The surface this antibody Fv covers on its target, a DUF2835 domain-containing protein from Chromatiaceae, is mostly beta strand, with a helical patch and part of a loop. All structures and mutational effects described here are computational predictions, assessed at the binding interface rather than measured.

Target sequence: MNTFFFSLKIHQDAFQAYYTGQARRVSVVAENGKRLELPAHVFRPFVNHQGVTGRFKVTIDDQYRLIQLERV

Starting design: VH: QVQLVESGGGLVQPGGSLRLSCAASGFTFGTYRMSWVRQAPGKGLEWVSAIAIYLNRTYYADSVKGRFTISRDNSKNTLYLQMNSLRAEDTAVYYCARLSVDDSGNLYLGVWGQGTLVTVSS VL: QSALTQPASVSGSPGQSITISCTGTSSDAGGLAYISWYQQHPGKAPKLMIYGVSNRPSGVSNRFSGSKSGNTASLTISGLQAGDEADYYCSSFNLKQQKWVFGTGTKVEIK

Numbering is sequential along each chain, not by an antibody scheme. Each mutant is made from the working design, the best so far, and compared with it.

## Heavy-chain D103V and G105D

In CDR-H3, D103 forms a salt bridge with target K57, rests against F5 and makes a backbone hydrogen bond to T3. G105 grazes target M1 and T3. Versus the working design, this mutant is probably a far weaker binder. No reliable complex emerges. Valine cannot keep the salt bridge, and aspartate may crowd the glycine's space, but either could be responsible.

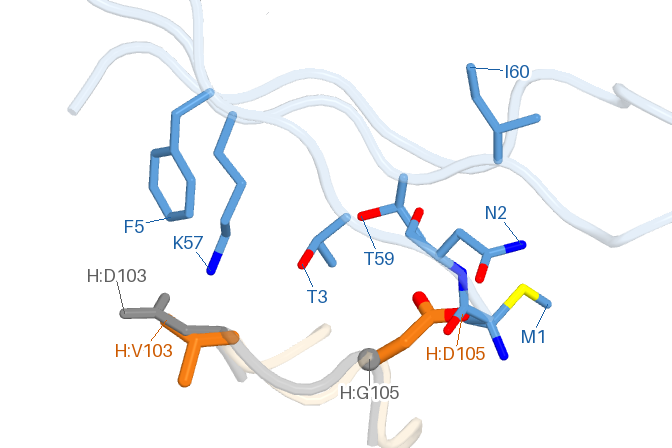
Heavy-chain D103V and G105D overlaid on the earlier pose near target M1, T3 and K57, with old side chains gray, new ones orange and target residues blue. In every panel, a dashed line is a polar contact in that particular model; some don't hold up in repeat predictions, and the text doesn't count them.

## Heavy-chain V101S

V101, also in CDR-H3, lies against target T59 while its backbone hydrogen-bonds to K57. Bearing V101S, the antibody is predicted to bind much less strongly. Its placement becomes uncertain. Serine offers the same backbone groups, which suggests that valine's shape and nonpolar surface matter.

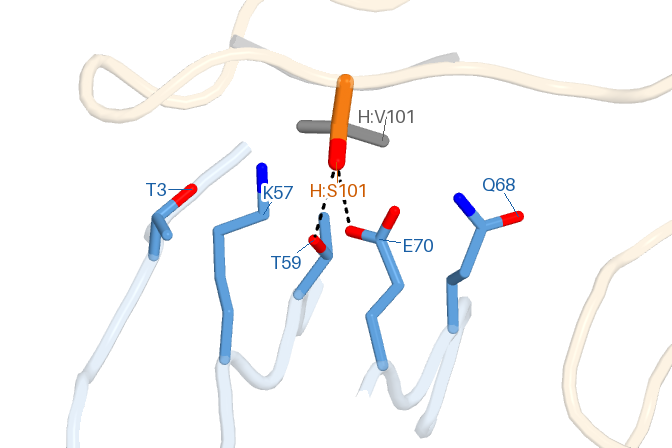
Heavy-chain V101S beside target K57 and T59.

## Heavy-chain Y54N

Y54 in CDR-H2 rests on target P39. The thing to know about Y54N is that it greatly weakens the predicted interaction. No dependable binding arrangement is found. Aromatic rings pack well against proline, and small, polar asparagine probably cannot replace that surface.

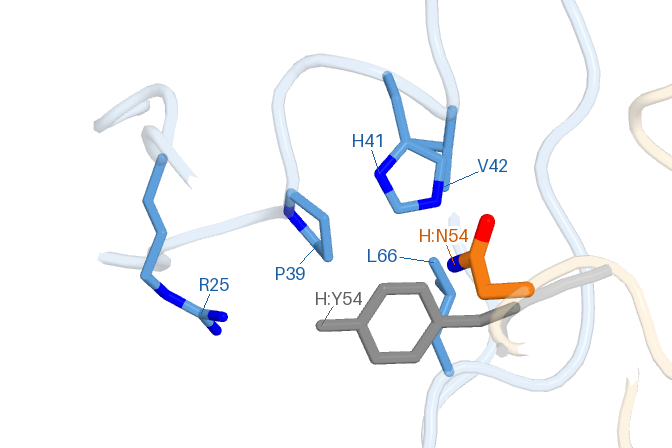
Heavy-chain Y54N overlaid near target P39 and H41.

## Heavy-chain T31F and L107D, light-chain L95Q

T31 in CDR-H1 touches target P45, F46 and L69 and hydrogen-bonds to the L69 backbone. Both leucines contact target M1. This mutant is probably a weaker binder than the working design. Its contacts cannot be assigned. Losing threonine's hydroxyl or putting polar groups around methionine could each be costly.

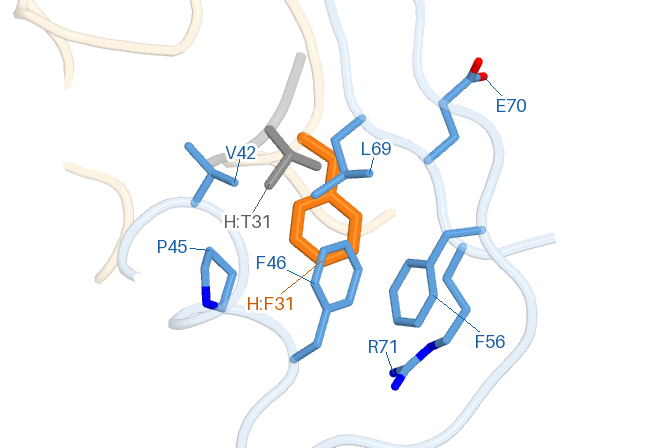
Heavy-chain T31F overlaid near target P45, F46 and L69.

## Heavy-chain R33Y

R33 in CDR-H1 hydrogen-bonds through its backbone to target Q68. With tyrosine here, the antibody is expected to bind far less strongly. It has no convincing position on the target. A rigid ring may fit poorly, though the backbone contact alone does not explain the loss.

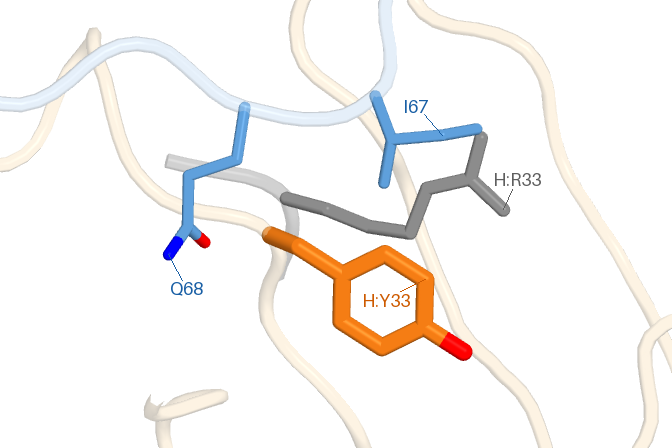
Heavy-chain R33Y beside target I67 and Q68.

## Heavy-chain Y32F

Y32 in CDR-H1 lies against target Q68 and E70 and hydrogen-bonds to E70. Y32F turns out to strengthen the predicted interaction, and it enters the working design. Phenylalanine keeps both packing contacts without the hydrogen bond, and light-chain L95 gains contact with target D61. The hydroxyl's bond may not have repaid the cost of shedding water.

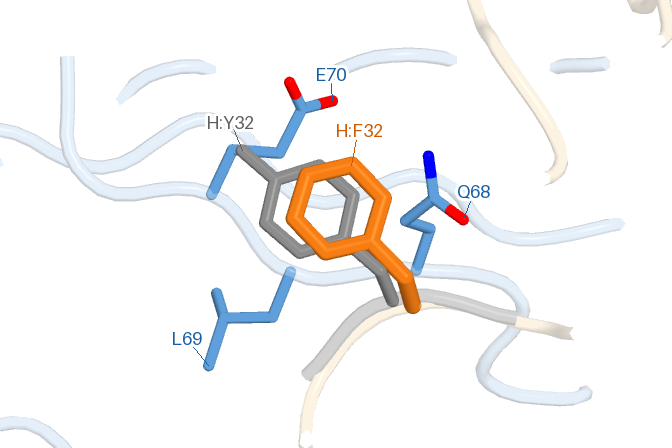
Heavy-chain Y32F beside target Q68 and E70.

## Heavy-chain G105T and L107D, light-chain Y34R

All three original residues meet target M1: G105 now through a backbone-to-backbone hydrogen bond, L107 through packing, and Y34, in CDR-L1, through both packing and a hydrogen bond. Against the working design, this mutant is probably much the weaker binder. No trustworthy complex results. New charges may suit methionine poorly, or threonine may distort the loop.

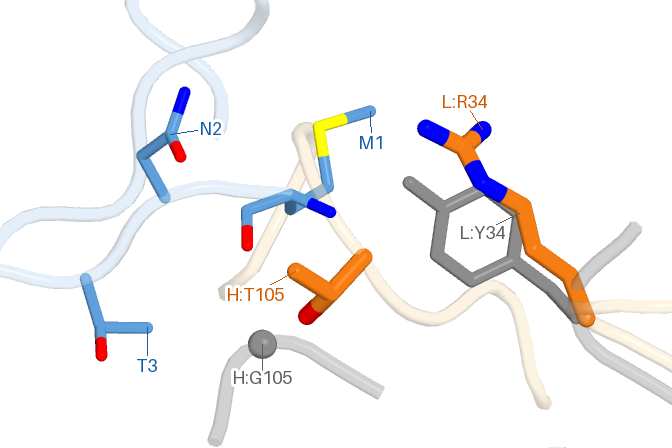
Light-chain Y34R and heavy-chain G105T overlaid near target M1, N2 and T3.

## Heavy-chain V101P

V101 still contacts target T59 and hydrogen-bonds to K57. Carrying proline instead, the antibody is predicted to bind much less strongly. Its binding geometry is unresolved. Proline is nonpolar but restricts the backbone and lacks an amide hydrogen. Together with V101S, this suggests the position needs both packing and a suitable backbone shape.

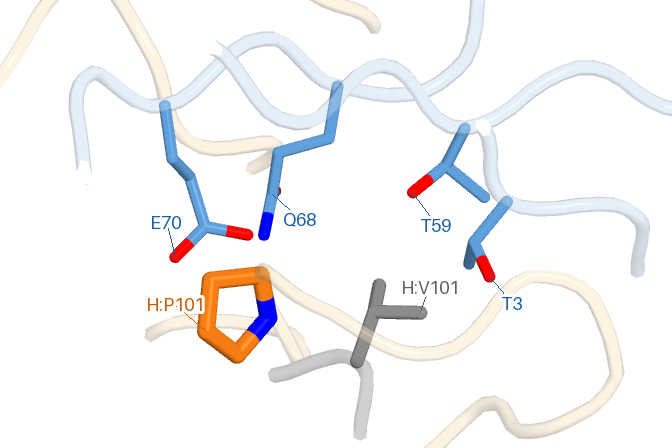
Heavy-chain V101P overlaid near target T59 and Q68.

## Heavy-chain G105L, light-chain F93H

G105 hydrogen-bonds to the backbone of target M1, a residue that F93 in CDR-L3 only brushes. Together, these mutations sharply weaken the modelled interaction. The antibody cannot be placed reliably. Every replacement of G105 has accompanied a large loss, hinting that a side chain does not fit, but none was made alone.

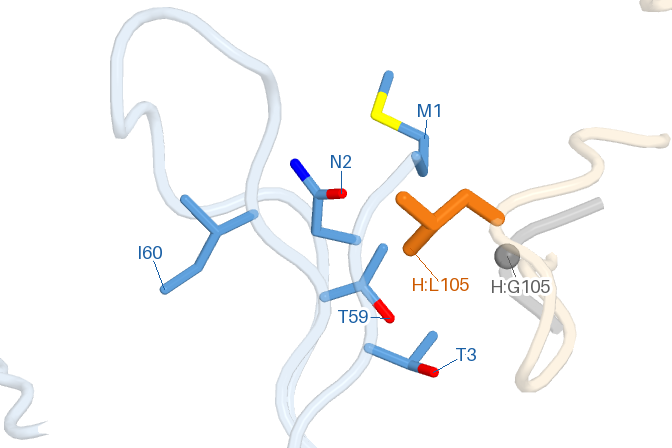
Heavy-chain G105L overlaid near target M1 and T3.

## Heavy-chain F32V, light-chain F93V and L95F

F32 rests on target Q68 and E70, F93 skims target M1, and L95 touches target M1 and D61. Versus the working design, this mutant probably binds far more weakly. Its contacts are uncertain. The valines may leave gaps where rings were, while phenylalanine may overfill position 95.

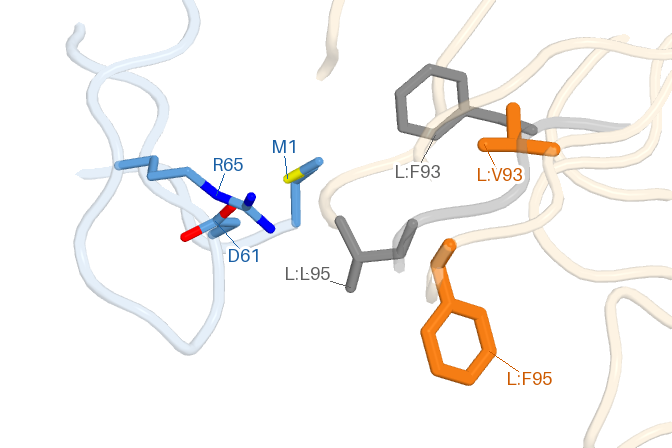
Light-chain L95F and F93V overlaid near target M1, D61 and R65.

## Heavy-chain F32W, light-chain Y34N and L95I

F32 covers target Q68 and E70, Y34 holds target M1, and L95 meets target M1 and D61. Bearing these mutations, the antibody is expected to bind much less strongly. No clear arrangement emerges. Tryptophan may be too large or asparagine too short, and isoleucine's share is unknown.

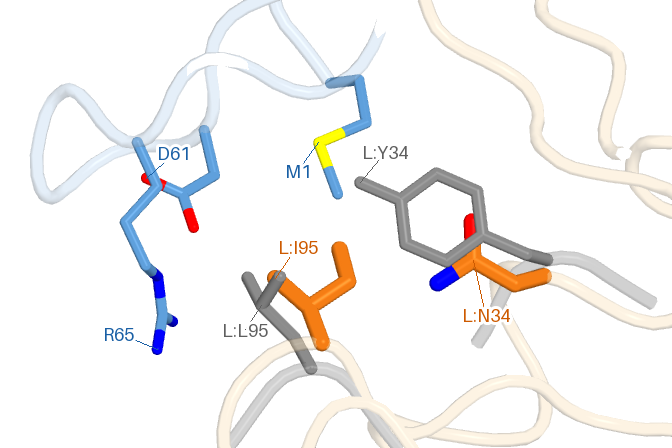
Light-chain L95I and Y34N overlaid near target M1, D61 and R65.

## Heavy-chain G30P, light-chain L95G

G30 in CDR-H1 has no consistent target contact, whereas L95 in CDR-L3 lies against target M1 and D61. The pair strengthens the predicted interaction, and both mutations join the working design. Heavy-chain P30 meets target P45, the light-chain G95 backbone hydrogen-bonds to target R65, and light-chain F93 now settles against target M1. Proline may steady one loop while glycine lets the other adjust, but their contributions cannot be separated.

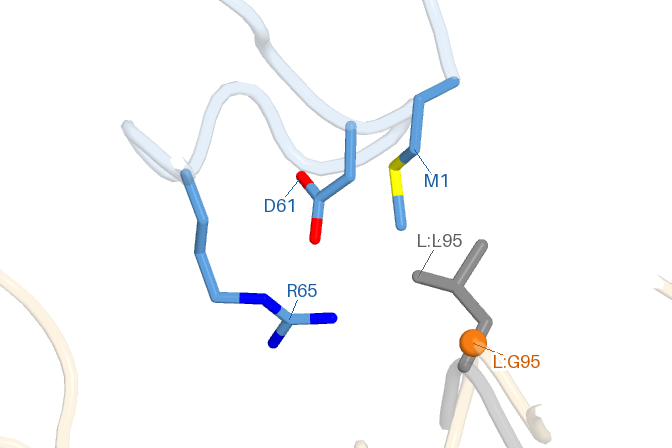
Light-chain L95G beside target M1, D61 and R65.

## Light-chain A29V

A29 in CDR-L1 makes no lasting contact with the target. Compared with the working design, the A29V mutant is probably a far weaker binder. It yields no reliable complex. Contacts do not explain this, though the larger side chain might disturb its own loop.

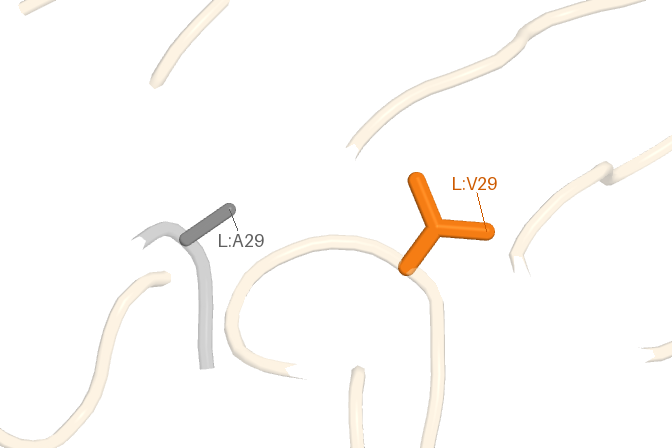
Light-chain A29V overlaid on the earlier pose, with no target residue near enough to draw.

## Heavy-chain R57W, L99V and S104G

R57 in CDR-H2 sits near the like charge of target R65. In CDR-H3, L99 touches target Q68 and bonds to it through the backbone, while S104 grazes target M1 and T3. With these mutations, the antibody is predicted to bind far less strongly. Its placement is doubtful. Any relief of charge repulsion seems outweighed, perhaps by tryptophan's bulk or an altered CDR-H3.

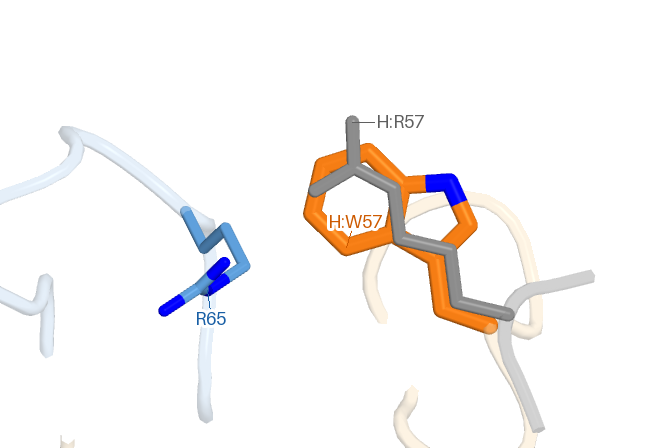
Heavy-chain R57W overlaid near target R65.

## Heavy-chain D102Y

D102 in CDR-H3 makes only glancing contact with target T3 and K57. The thing to know about D102Y is that it greatly weakens the computed interaction. No credible binding geometry remains. Such light contacts explain little, but tyrosine may reshape the loop between heavy-chain V101 and D103.

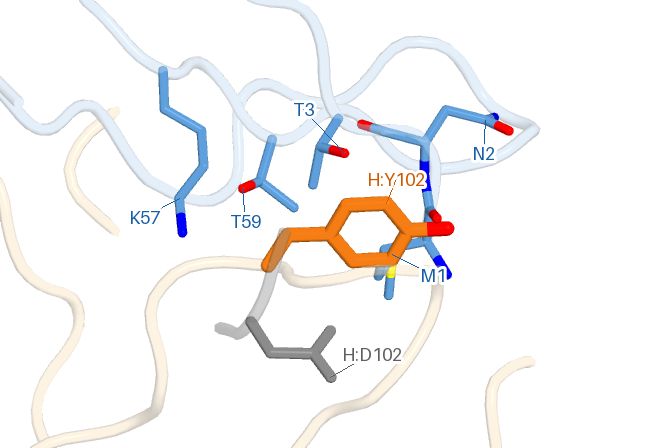
Heavy-chain D102Y overlaid near target T3 and K57.

## Heavy-chain R33V, S100N and L107P

The R33 backbone hydrogen-bonds to target Q68, which S100 in CDR-H3 brushes, and L107 rests on target M1. Versus the working design, this mutant is probably the stronger binder, and all three mutations are kept. V33 retains the hydrogen bond and adds packing against target I67. N100 still only skims target Q68. P107 keeps contact with target M1, although light-chain Y34 stops packing there. A compact nonpolar residue may suit position 33 where tyrosine did not, but no mutant isolates that effect.

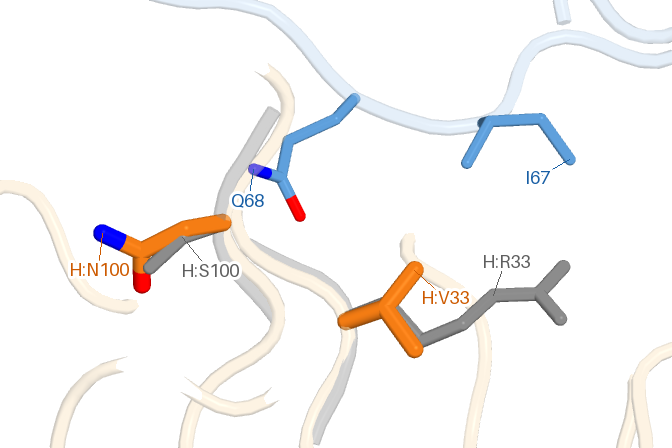
Heavy-chain R33V and S100N beside target I67 and Q68.

## The resulting design

The best design carries heavy-chain G30P, Y32F, R33V, S100N and L107P with light-chain L95G. It is predicted to bind far better than the start, with a confidently modelled interface.

Final design: VH: QVQLVESGGGLVQPGGSLRLSCAASGFTFPTFVMSWVRQAPGKGLEWVSAIAIYLNRTYYADSVKGRFTISRDNSKNTLYLQMNSLRAEDTAVYYCARLNVDDSGNPYLGVWGQGTLVTVSS VL: QSALTQPASVSGSPGQSITISCTGTSSDAGGLAYISWYQQHPGKAPKLMIYGVSNRPSGVSNRFSGSKSGNTASLTISGLQAGDEADYYCSSFNGKQQKWVFGTGTKVEIK

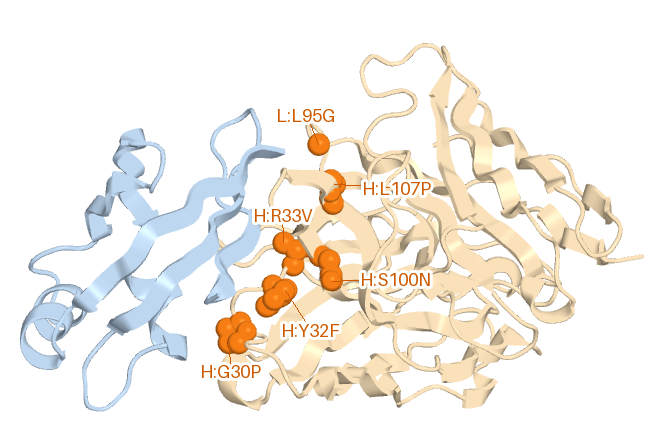
The whole final complex, with the target pale blue, the binder pale orange and side chains that differ from the start as orange spheres.

## What this target wants

Along target P45, F46 and L66 to E70, the predictions favor close packing supported by backbone hydrogen bonds. The heavy chain supplies this with threonines at 28 and 31, proline at 30, phenylalanine at 32, and aliphatic residues at 33, 53 and 99. An aromatic ring at heavy-chain 54 suits target P39.

Across target T3, F5, K57 and T59, they favor keeping heavy-chain V101, D102 and the salt-bridging D103. Around target M1, they favor uncharged partners: heavy-chain G105 and P107, and light-chain Y34 and F93. Light-chain G95 and K96 offer backbone hydrogen bonds to target R65. Many of these preferences rest on contacts or combined mutations and remain tentative.

The predictions argue against serine or proline at heavy-chain 101, asparagine at 54, tyrosine at 33 or 102 and, less certainly, new charges near target M1. They also favor keeping light-chain A29 small, even though it makes no steady contact with the target.